Scientist: The target is the universal stress protein UspE from Planctomycetia: MASLFNHLLVPLDFTPKNAAALRVALDMAKQNNARVTLMHVVETIDYADDEEIAAFYETLKKRARAKLESYAESFHDAKLSVAVKIVMGKTSRGIVSYAMQKDIDLVILSSHKVKLDEAPKGWATLSYQVSILCQCPVLLVK

The starting minibinder is: NIEALSEEDLSEEELEKIKKFLRKLAEILIINKADEEIIDEAVRGFRPEFRDEFRRILRELRQ

Backbone model:
């Protein structure tokens, strides 16, 4: 039987909330024998021509890659196809652009809970922005 | 640049270049939510007065 979701994207900001999103992604990938891409966006500002700033961005990327590879171990242990990706730029744009360019079937994001009796907040949050902008399904894990 | 500075007085132009660099570095740390380990690595090798100025800029930007 053909899998419904074949390529999952899991953007990570390395907070404790990521654990739930990673668990869901692992379970879905096992069920669908899906490819998984673990992604982090290093946010940038205009720094033109400064070698020390460029070297610092390389340090941030190296640390992010190490963290992503650590998370990837569970997928390797499960014999799943997993890749890690570092993107430079703005977080929502990086996620949406990558999902479109790589034909991602599902984006899995961590989100926080909102109580029913509270005024809506976090509508400008990353998860909301990605959900509106992505052309593929987005799963918010709370 | 920062590591090469002497105890001699710096020109106004040189000081301004250093302050711009410190501010850009602080902005990068803020938007990427850098932890103290990364911050300590970024300021390693700065002269004390520039480390103090950098930390002041960092506090100002976090407000």
């Amino acid at each position: 039987m053909a899998s419904l979701f074949n390529h999952l994207l899991v953007p990570l900001d390395f907070t404790p909330k990521n654990a739930a999103a990673l668990r869901v992604a692992l379970d879905m990938a096992k069920q669908n024998n899906a490819r998984v891409t673990l992604m982090h966006v290093v946010e940038t500002i205009d720094y033109a021509d400064d070698e020390e700033i460029a070297a610092f961005y390389e340090t941030l990327k190296k640390r992010a890659r190490a963290k992503l590879e650590s998370y990837a171990e569970s997928f390797h242990d499960a014999k799943l196809s997993v890749a890690v990706k570092i993107v430079m730029g703005k977080t929502s744009r990086g996620i949406v652009s990558y999902a479109m360019q790589k034909d991602i079937d599902l984006v899995i994001l961590s989100s926080h809970k909102v109580k029913l009796d509270e005024a809506p907040k976090g509508w400008a949050t990353l998860s909301y922005q990605v959900s509106i902008l992505c052309q593929c399904p987005v799963l918010l894990v709370k | 640049n920062i590591e090469a500075l002497s105890e001699e007085d710096l020109s106004e132009e040189e000081l301004e270049k250093i302050k711009k660099f410190l501010r850009k570095l602080a902005e990068i740390l803020i938007i990427n939510k850098a932890d103290e380990e990364i911050i300590d690595e970024a300021v390693r090798g700065f002269r004390p007065e520039f480390r103090d100025e950098f930390r002041r800029i960092l506090r100002e930007l976090r407000q």

All structures and binding effects here are computed predictions, not laboratory measurements.

The first round is I31M. Does it weaken the interaction between binder and target?

Colleague: The starting binder has no reliable placement, so its Ile31 has no known partners. Yes, the predicted interaction weakens. The variant cannot be placed reliably either, leaving the loss unexplained. The starting design remains the reference, the best so far, on which the next mutation is made.

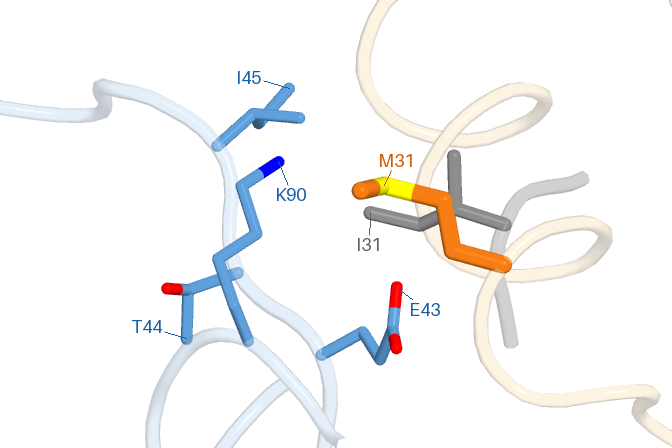
I31M is shown with the old side chain in gray, the new one in orange, and target Glu43, Thr44, Ile45 and Lys90 in blue. Throughout, dashed lines are the polar contacts of just the one model drawn; some don't hold up in repeat predictions, and the text doesn't count them.

Scientist: Is A42T, in the binder's second helix, a gain or a loss for binding?

Colleague: Ala42 likewise has no assignable contacts. The prediction is a gain, and A42T is kept. The binder now takes a definite position, with Thr42 against target Phe56. Threonine's extra bulk probably helps it reach that ring.

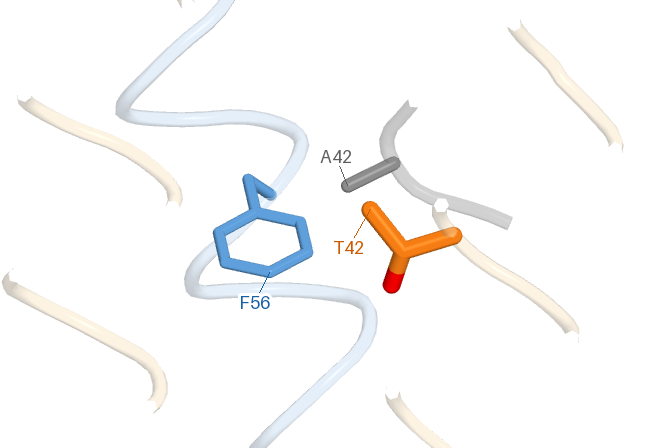
A42T is shown with target Phe56.

Scientist: Lys24, in the binder's first helix, touches target Ile53. Assume K24I is introduced. Is binding predicted to drop?

Colleague: No, it's predicted to rise, making this the reference. Ile24 still meets target Ile53, although binder Ile28 loses its contact there. A nonpolar side chain plausibly suits this greasy neighbor better than a charged one.

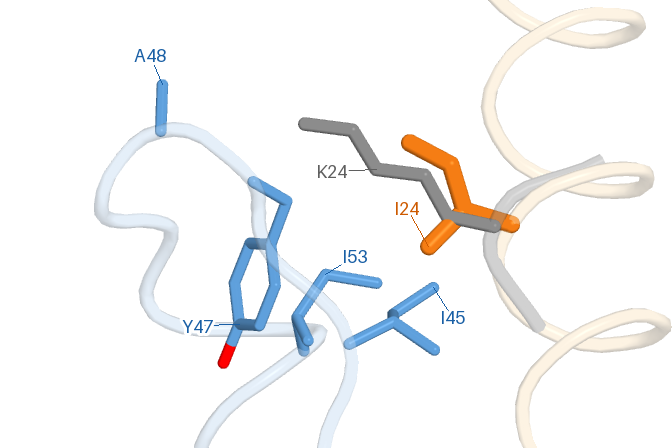
K24I is shown with target Ile45, Tyr47, Ala48 and Ile53.

Scientist: Ala34, in the loop between those helices, has no consistent partner. After A34V, does the binder attach better?

Colleague: No, it is predicted to attach far less well, so alanine stays. Val34 only grazes target Leu60, while binder Glu37 loses its packing and salt bridge with target Arg63, and binder Thr42 leaves target Phe56. The branched valine may distort the loop and displace the second helix.

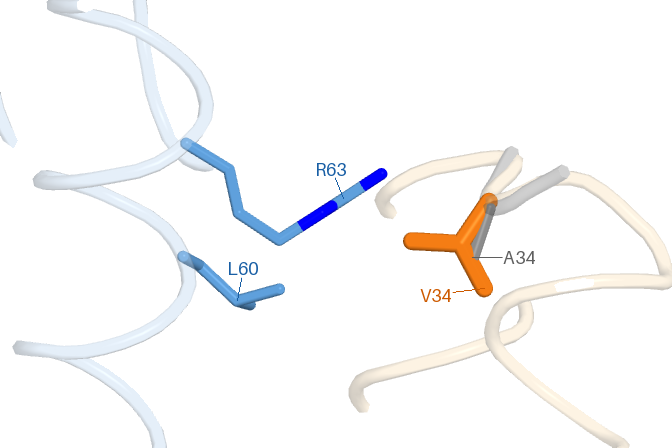
A34V is shown with target Leu60 and Arg63.

Scientist: Binder Asn32 lies against Val42 and Glu43 in a target strand and hydrogen-bonds to the Glu43 backbone. Does N32Y weaken the interaction?

Colleague: Yes, the predicted interaction weakens greatly, and the reference stands. The binder no longer has a dependable position. Tyrosine is probably too large to reproduce the small amide's hydrogen bond.

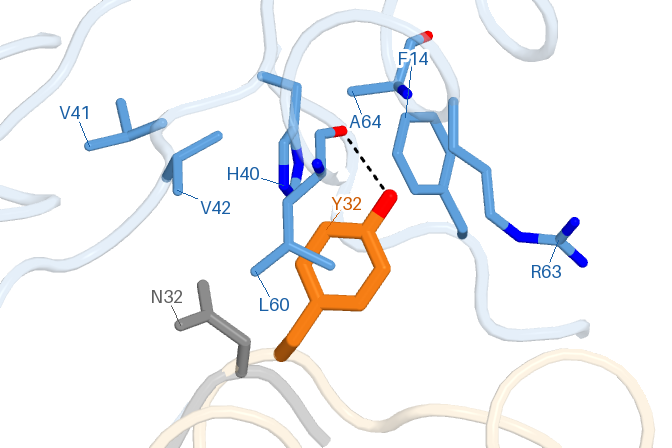
N32Y is shown with target residues including Phe14, Val41, Val42 and Leu60.

Scientist: Binder Glu27 brushes target Ile45, Ile31 rests on target Glu43 and Ile45, and Ile38 meets target Arg63. Is E27K/I31L/I38L a gain or a loss?

Colleague: A predicted gain, and all three carry forward. Lys27 settles against target Ile45, Leu31 keeps only target Glu43, and Leu38 stays on target Arg63. That arginine also loses binder Glu37 and forms a salt bridge with binder Asp35 instead. Lysine's long hydrocarbon stem may cover Ile45 better, but no single mutation can take the credit.

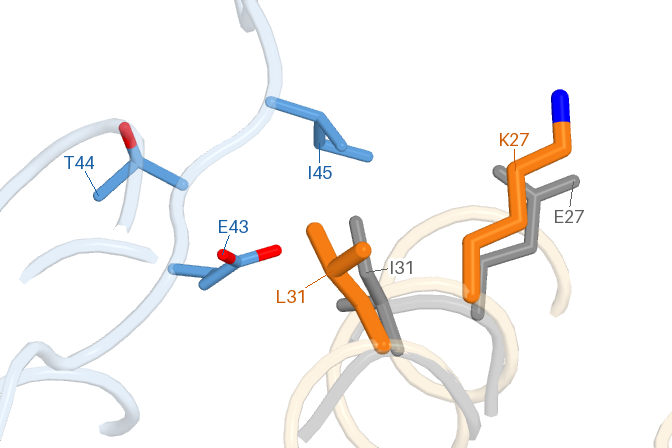
I31L and E27K are shown with target Glu43, Thr44 and Ile45.

Scientist: Binder Asp35 now pairs with target Arg63, while binder Asn1 has no lasting contact. With N1S/D35E, is binding predicted to drop?

Colleague: No, it's predicted to stay level, and neither mutation is kept. Ser1 also lacks a partner, and Glu35 pairs with target Lys67 instead. Trading one salt bridge for another may be an even exchange.

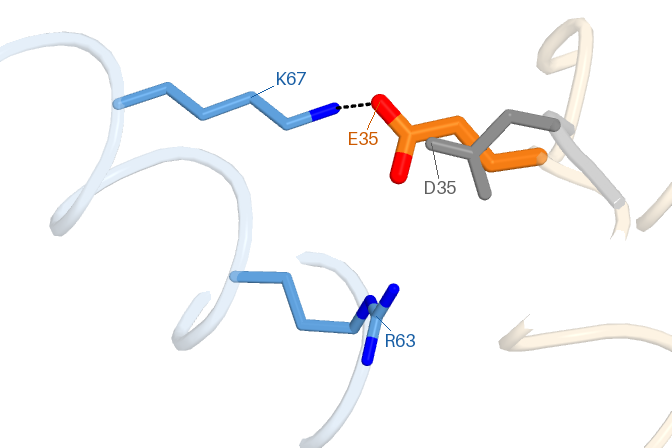
D35E is shown with target Arg63 and Lys67.

Scientist: Binder Leu31 leans on target Glu43. After L31D, does the binder attach better than before?

Colleague: No, the modelled attachment is poorer, so leucine stays. Asp31 scarcely reaches target Glu43 and Ile45, although binder Asn32 gains contact with target Leu60. Aspartate offers less packing surface and brings a negative charge near a glutamate, both likely costs.

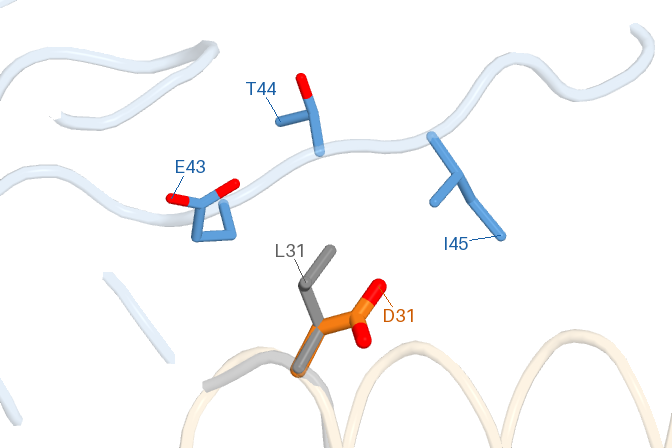
L31D is shown with target Glu43, Thr44 and Ile45.

Scientist: Binder Phe21 touches target Glu52 and Ile53; Ile28 sits among target Ile45, Phe56 and Tyr57; and Lys33 forms a salt bridge with target Asp13. Does F21L/I28V/K33E weaken the interaction?

Colleague: Yes, the prediction is much weaker binding, and the set is dropped. Leu21 and Val28 keep the same partners with smaller side chains, while Glu33 puts a negative charge beside target Asp13. Turning attraction into repulsion is a plausible cause, though thinner packing could contribute too.

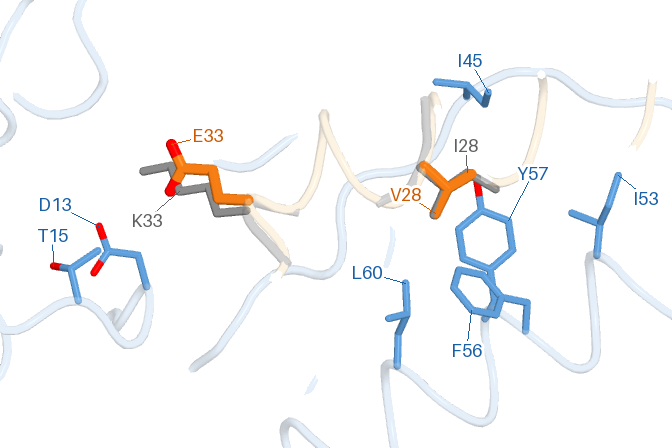
I28V and K33E are shown with target residues including Asp13, Ile45, Phe56 and Tyr57.

Scientist: Binder Leu29 rests against target Phe56. In your view, is L29I a gain or a loss?

Colleague: A computed gain, and it becomes the reference. Ile29 keeps that partner, and new contacts appear elsewhere: binder Phe21 with target Asp50, binder Asn32 with target Leu60, and binder Leu38 with target Phe56. Moving the side chain's branch point may let both helices seat more closely.

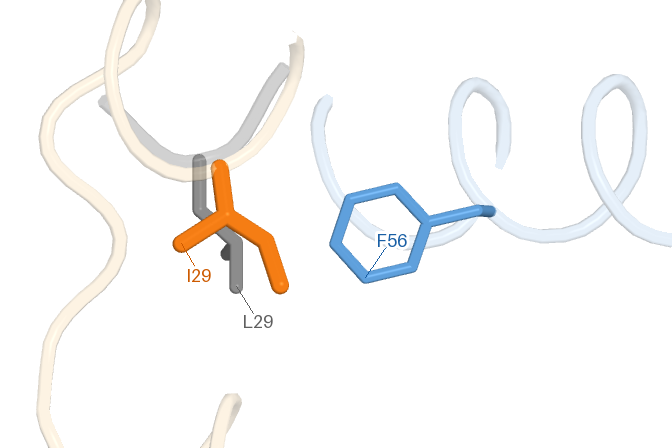
L29I is shown with target Phe56.

Scientist: Suppose D35E is made alone on this reference, where binder Asp35 still pairs with target Arg63. Is binding predicted to drop?

Colleague: No, it's predicted to stay about level, and aspartate remains. The longer Glu35 bridges to both target Arg63 and Lys67, but binder Lys33 loses its bridge to target Asp13. Those changes may cancel.

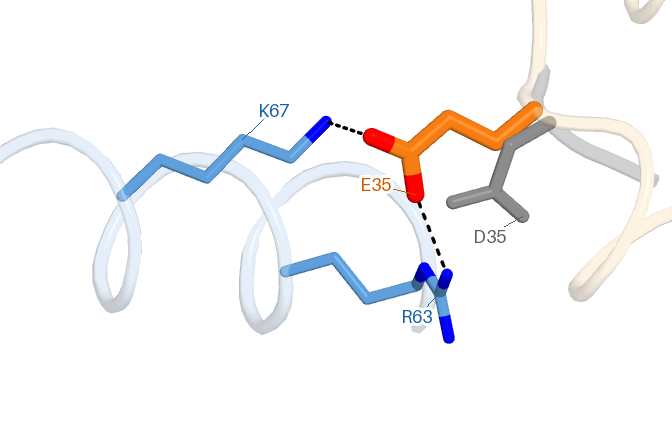
D35E is shown beside target Arg63 and Lys67.

Scientist: Binder Phe21 covers target Asp50, Glu52 and Ile53; Ile24 touches target Tyr47 and Ile53; and Leu38 meets target Phe56 and Arg63. After F21L/I24V/L38M, does the binder attach better?

Colleague: No, it is expected to attach less well, so the reference holds. Leu21 gives up target Asp50, Val24 gives up target Tyr47, and the bridge from binder Lys33 to target Asp13 disappears. Met38 adds target Thr59 and Leu60, which apparently fails to compensate, though the individual effects cannot be separated.

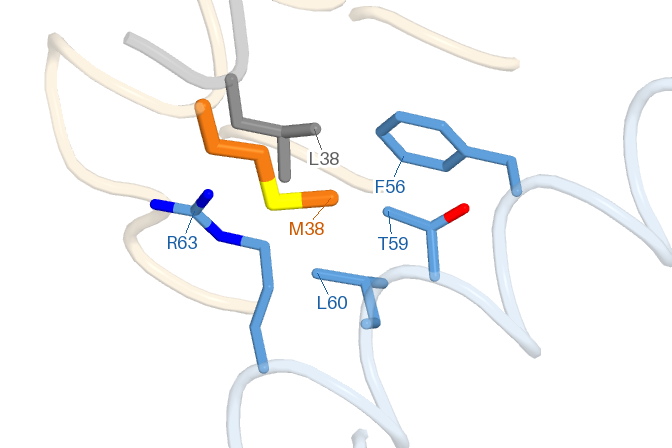
L38M is shown with target Phe56, Thr59, Leu60 and Arg63.

Scientist: Binder Leu25 lies on target Phe56, and Lys27 on target Ile45. Binder Asn32 makes its backbone hydrogen bond and touches target Glu43 and Leu60. Does L25Y/K27G/N32S weaken the interaction?

Colleague: Yes, predicted binding falls sharply, and none is kept. The binder has no trustworthy placement, so contacts cannot identify the cause. Tyrosine may crowd the interface, glycine may loosen the helix, and serine may be too short for the hydrogen bond.

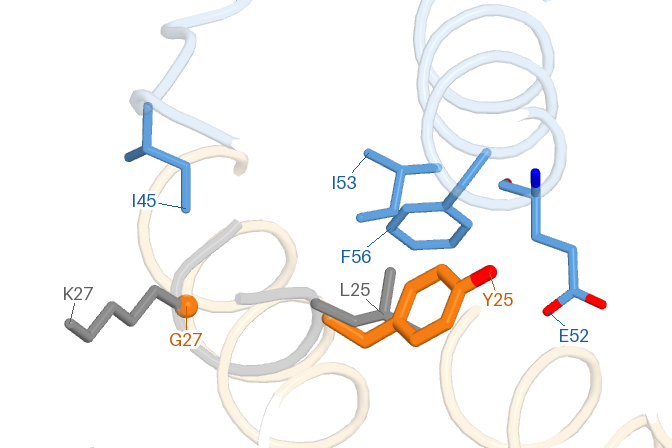
L25Y and K27G are shown with target Ile45, Glu52, Ile53 and Phe56.

Scientist: N32G changes only that asparagine, with its hold on target Glu43 and Leu60. Is it a gain or a loss?

Colleague: A large predicted loss, so Asn32 stays. Gly32 makes no sustained contact, and binder Leu31 also comes off target Glu43, although binder Asp35 gains a bridge to target Lys67. Since both tyrosine and glycine fare badly here, asparagine's particular size and hydrogen bonding probably matter.

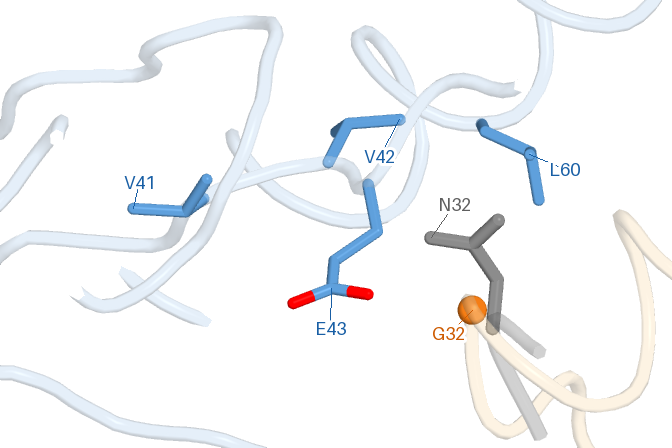
N32G is shown with target Val41, Val42, Glu43 and Leu60.

Scientist: Assume D35M replaces the binder aspartate that pairs with target Arg63. Is binding predicted to drop?

Colleague: Yes, it's predicted to drop steeply, and the reference is unchanged. Met35 nestles among target Phe14, Leu60, Arg63 and Ala64, and binder Ala34, Glu37 and Leu38 gain contacts too. But the original salt bridge is gone, and binder Phe21, Asn32 and Lys33 lose target Asp50, Leu60 and Asp13, respectively. Methionine seems to draw the binder into a less favorable position despite the new contacts.

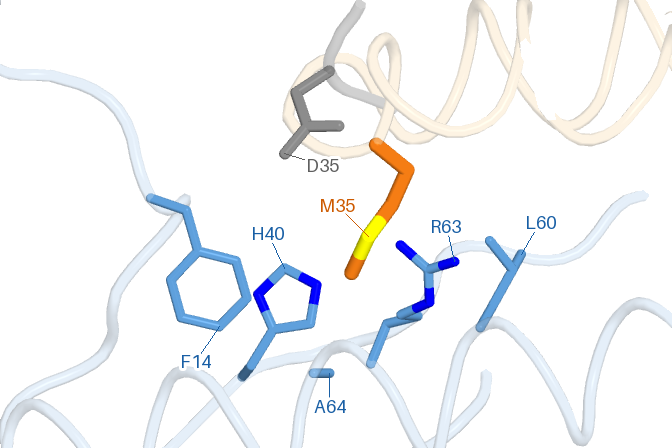
D35M is shown with the old binder laid onto the new pose, beside target Phe14, His40, Leu60, Arg63 and Ala64.

Scientist: Binder Leu25 contacts target Phe56. After L25M, does the binder attach better?

Colleague: No, it is predicted to attach about as before, so leucine is retained. Met25 touches target Ile53 as well as Phe56. A flexible nonpolar chain appears to be an adequate substitute without offering an advantage.

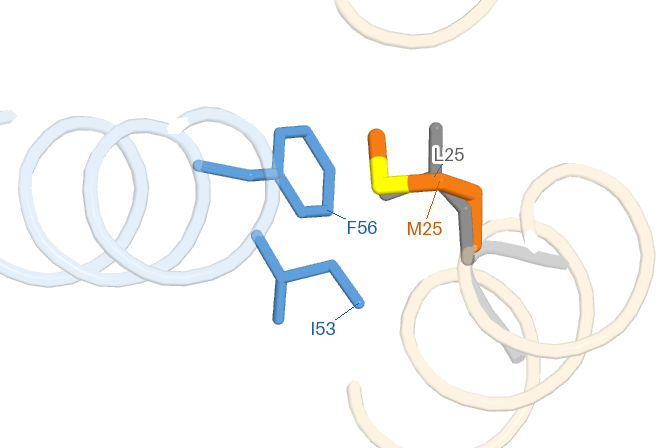
L25M is shown with target Ile53 and Phe56.

Scientist: Binder Ile24 sits against target Tyr47 and Ile53, while Phe46, in a binder loop, has no regular partner. Does I24A/F46Y weaken the interaction?

Colleague: No, the predicted interaction tightens, and both mutations join the reference. Ala24 keeps only target Tyr47, Tyr46 just skims target Glu52, and binder Glu3 comes near that same negative charge. These contacts do not readily explain the gain. Alanine does favor helices, but neither mutation is tested alone.

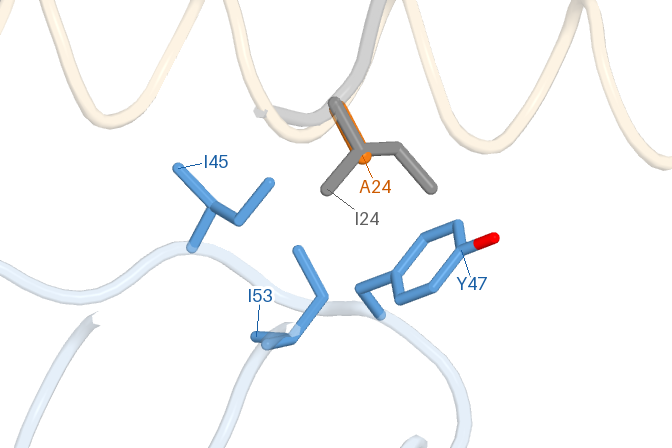
I24A is shown with target Ile45, Tyr47 and Ile53.

Scientist: Binder Leu25 now touches both target Ile53 and Phe56. Is L25I a gain or a loss?

Colleague: A computed loss, so Leu25 stays. Ile25 keeps both partners, but binder Phe21 slips off target Asp50. Unlike leucine and methionine, isoleucine branches next to the backbone, which may fit poorly at this spot.

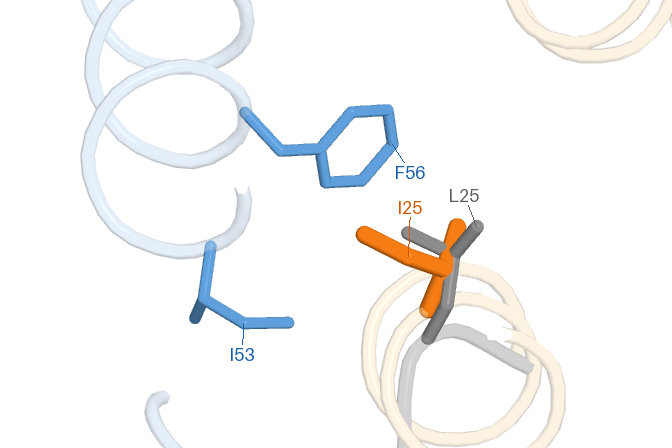
L25I is shown with target Ile53 and Phe56.

Scientist: Which design comes out best overall?

Colleague: The one carrying K24A/E27K/L29I/I31L/I38L/A42T/F46Y relative to the start. It is predicted to bind far better, with a confidently modelled interface. Its sequence is: NIEALSEEDLSEEELEKIKKFLRALAKIIILNKADEELIDETVRGYRPEFRDEFRRILRELRQ

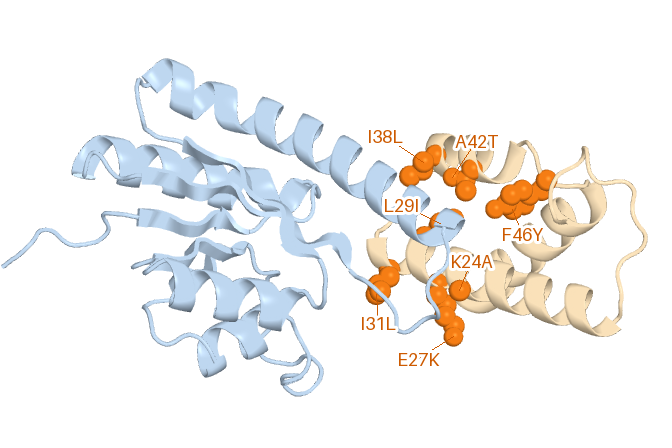
The whole final complex is shown with the target in pale blue, the binder in pale orange, and side chains that differ from the start as orange spheres.

Scientist: What does this target want from a binder?

Colleague: The predictions favor a largely nonpolar face over target Ile45, Tyr47, Ile53, Phe56 and Tyr57. Binder Leu25, Ile28, Ile29, Leu38 and Thr42 gather around target Phe56, with binder Phe21, Ala24, Lys27 and Leu31 extending the interface. Shape matters: leucine or methionine is preferred to isoleucine at binder position 25, isoleucine to leucine at 29, and threonine to alanine at 42.

They also favor polar anchors on the binder: Asn32 for the backbone of target Glu43, aspartate or glutamate at 35 for target Arg63 or Lys67, and probably a positive charge at 33 for target Asp13, though that position changes only alongside others.

They disfavor replacing binder Asn32, or placing aspartate at 31, valine at 34, methionine at 35 and probably glutamate at 33. Extra contacts tend to bring no predicted benefit when they cost the binder an existing anchor.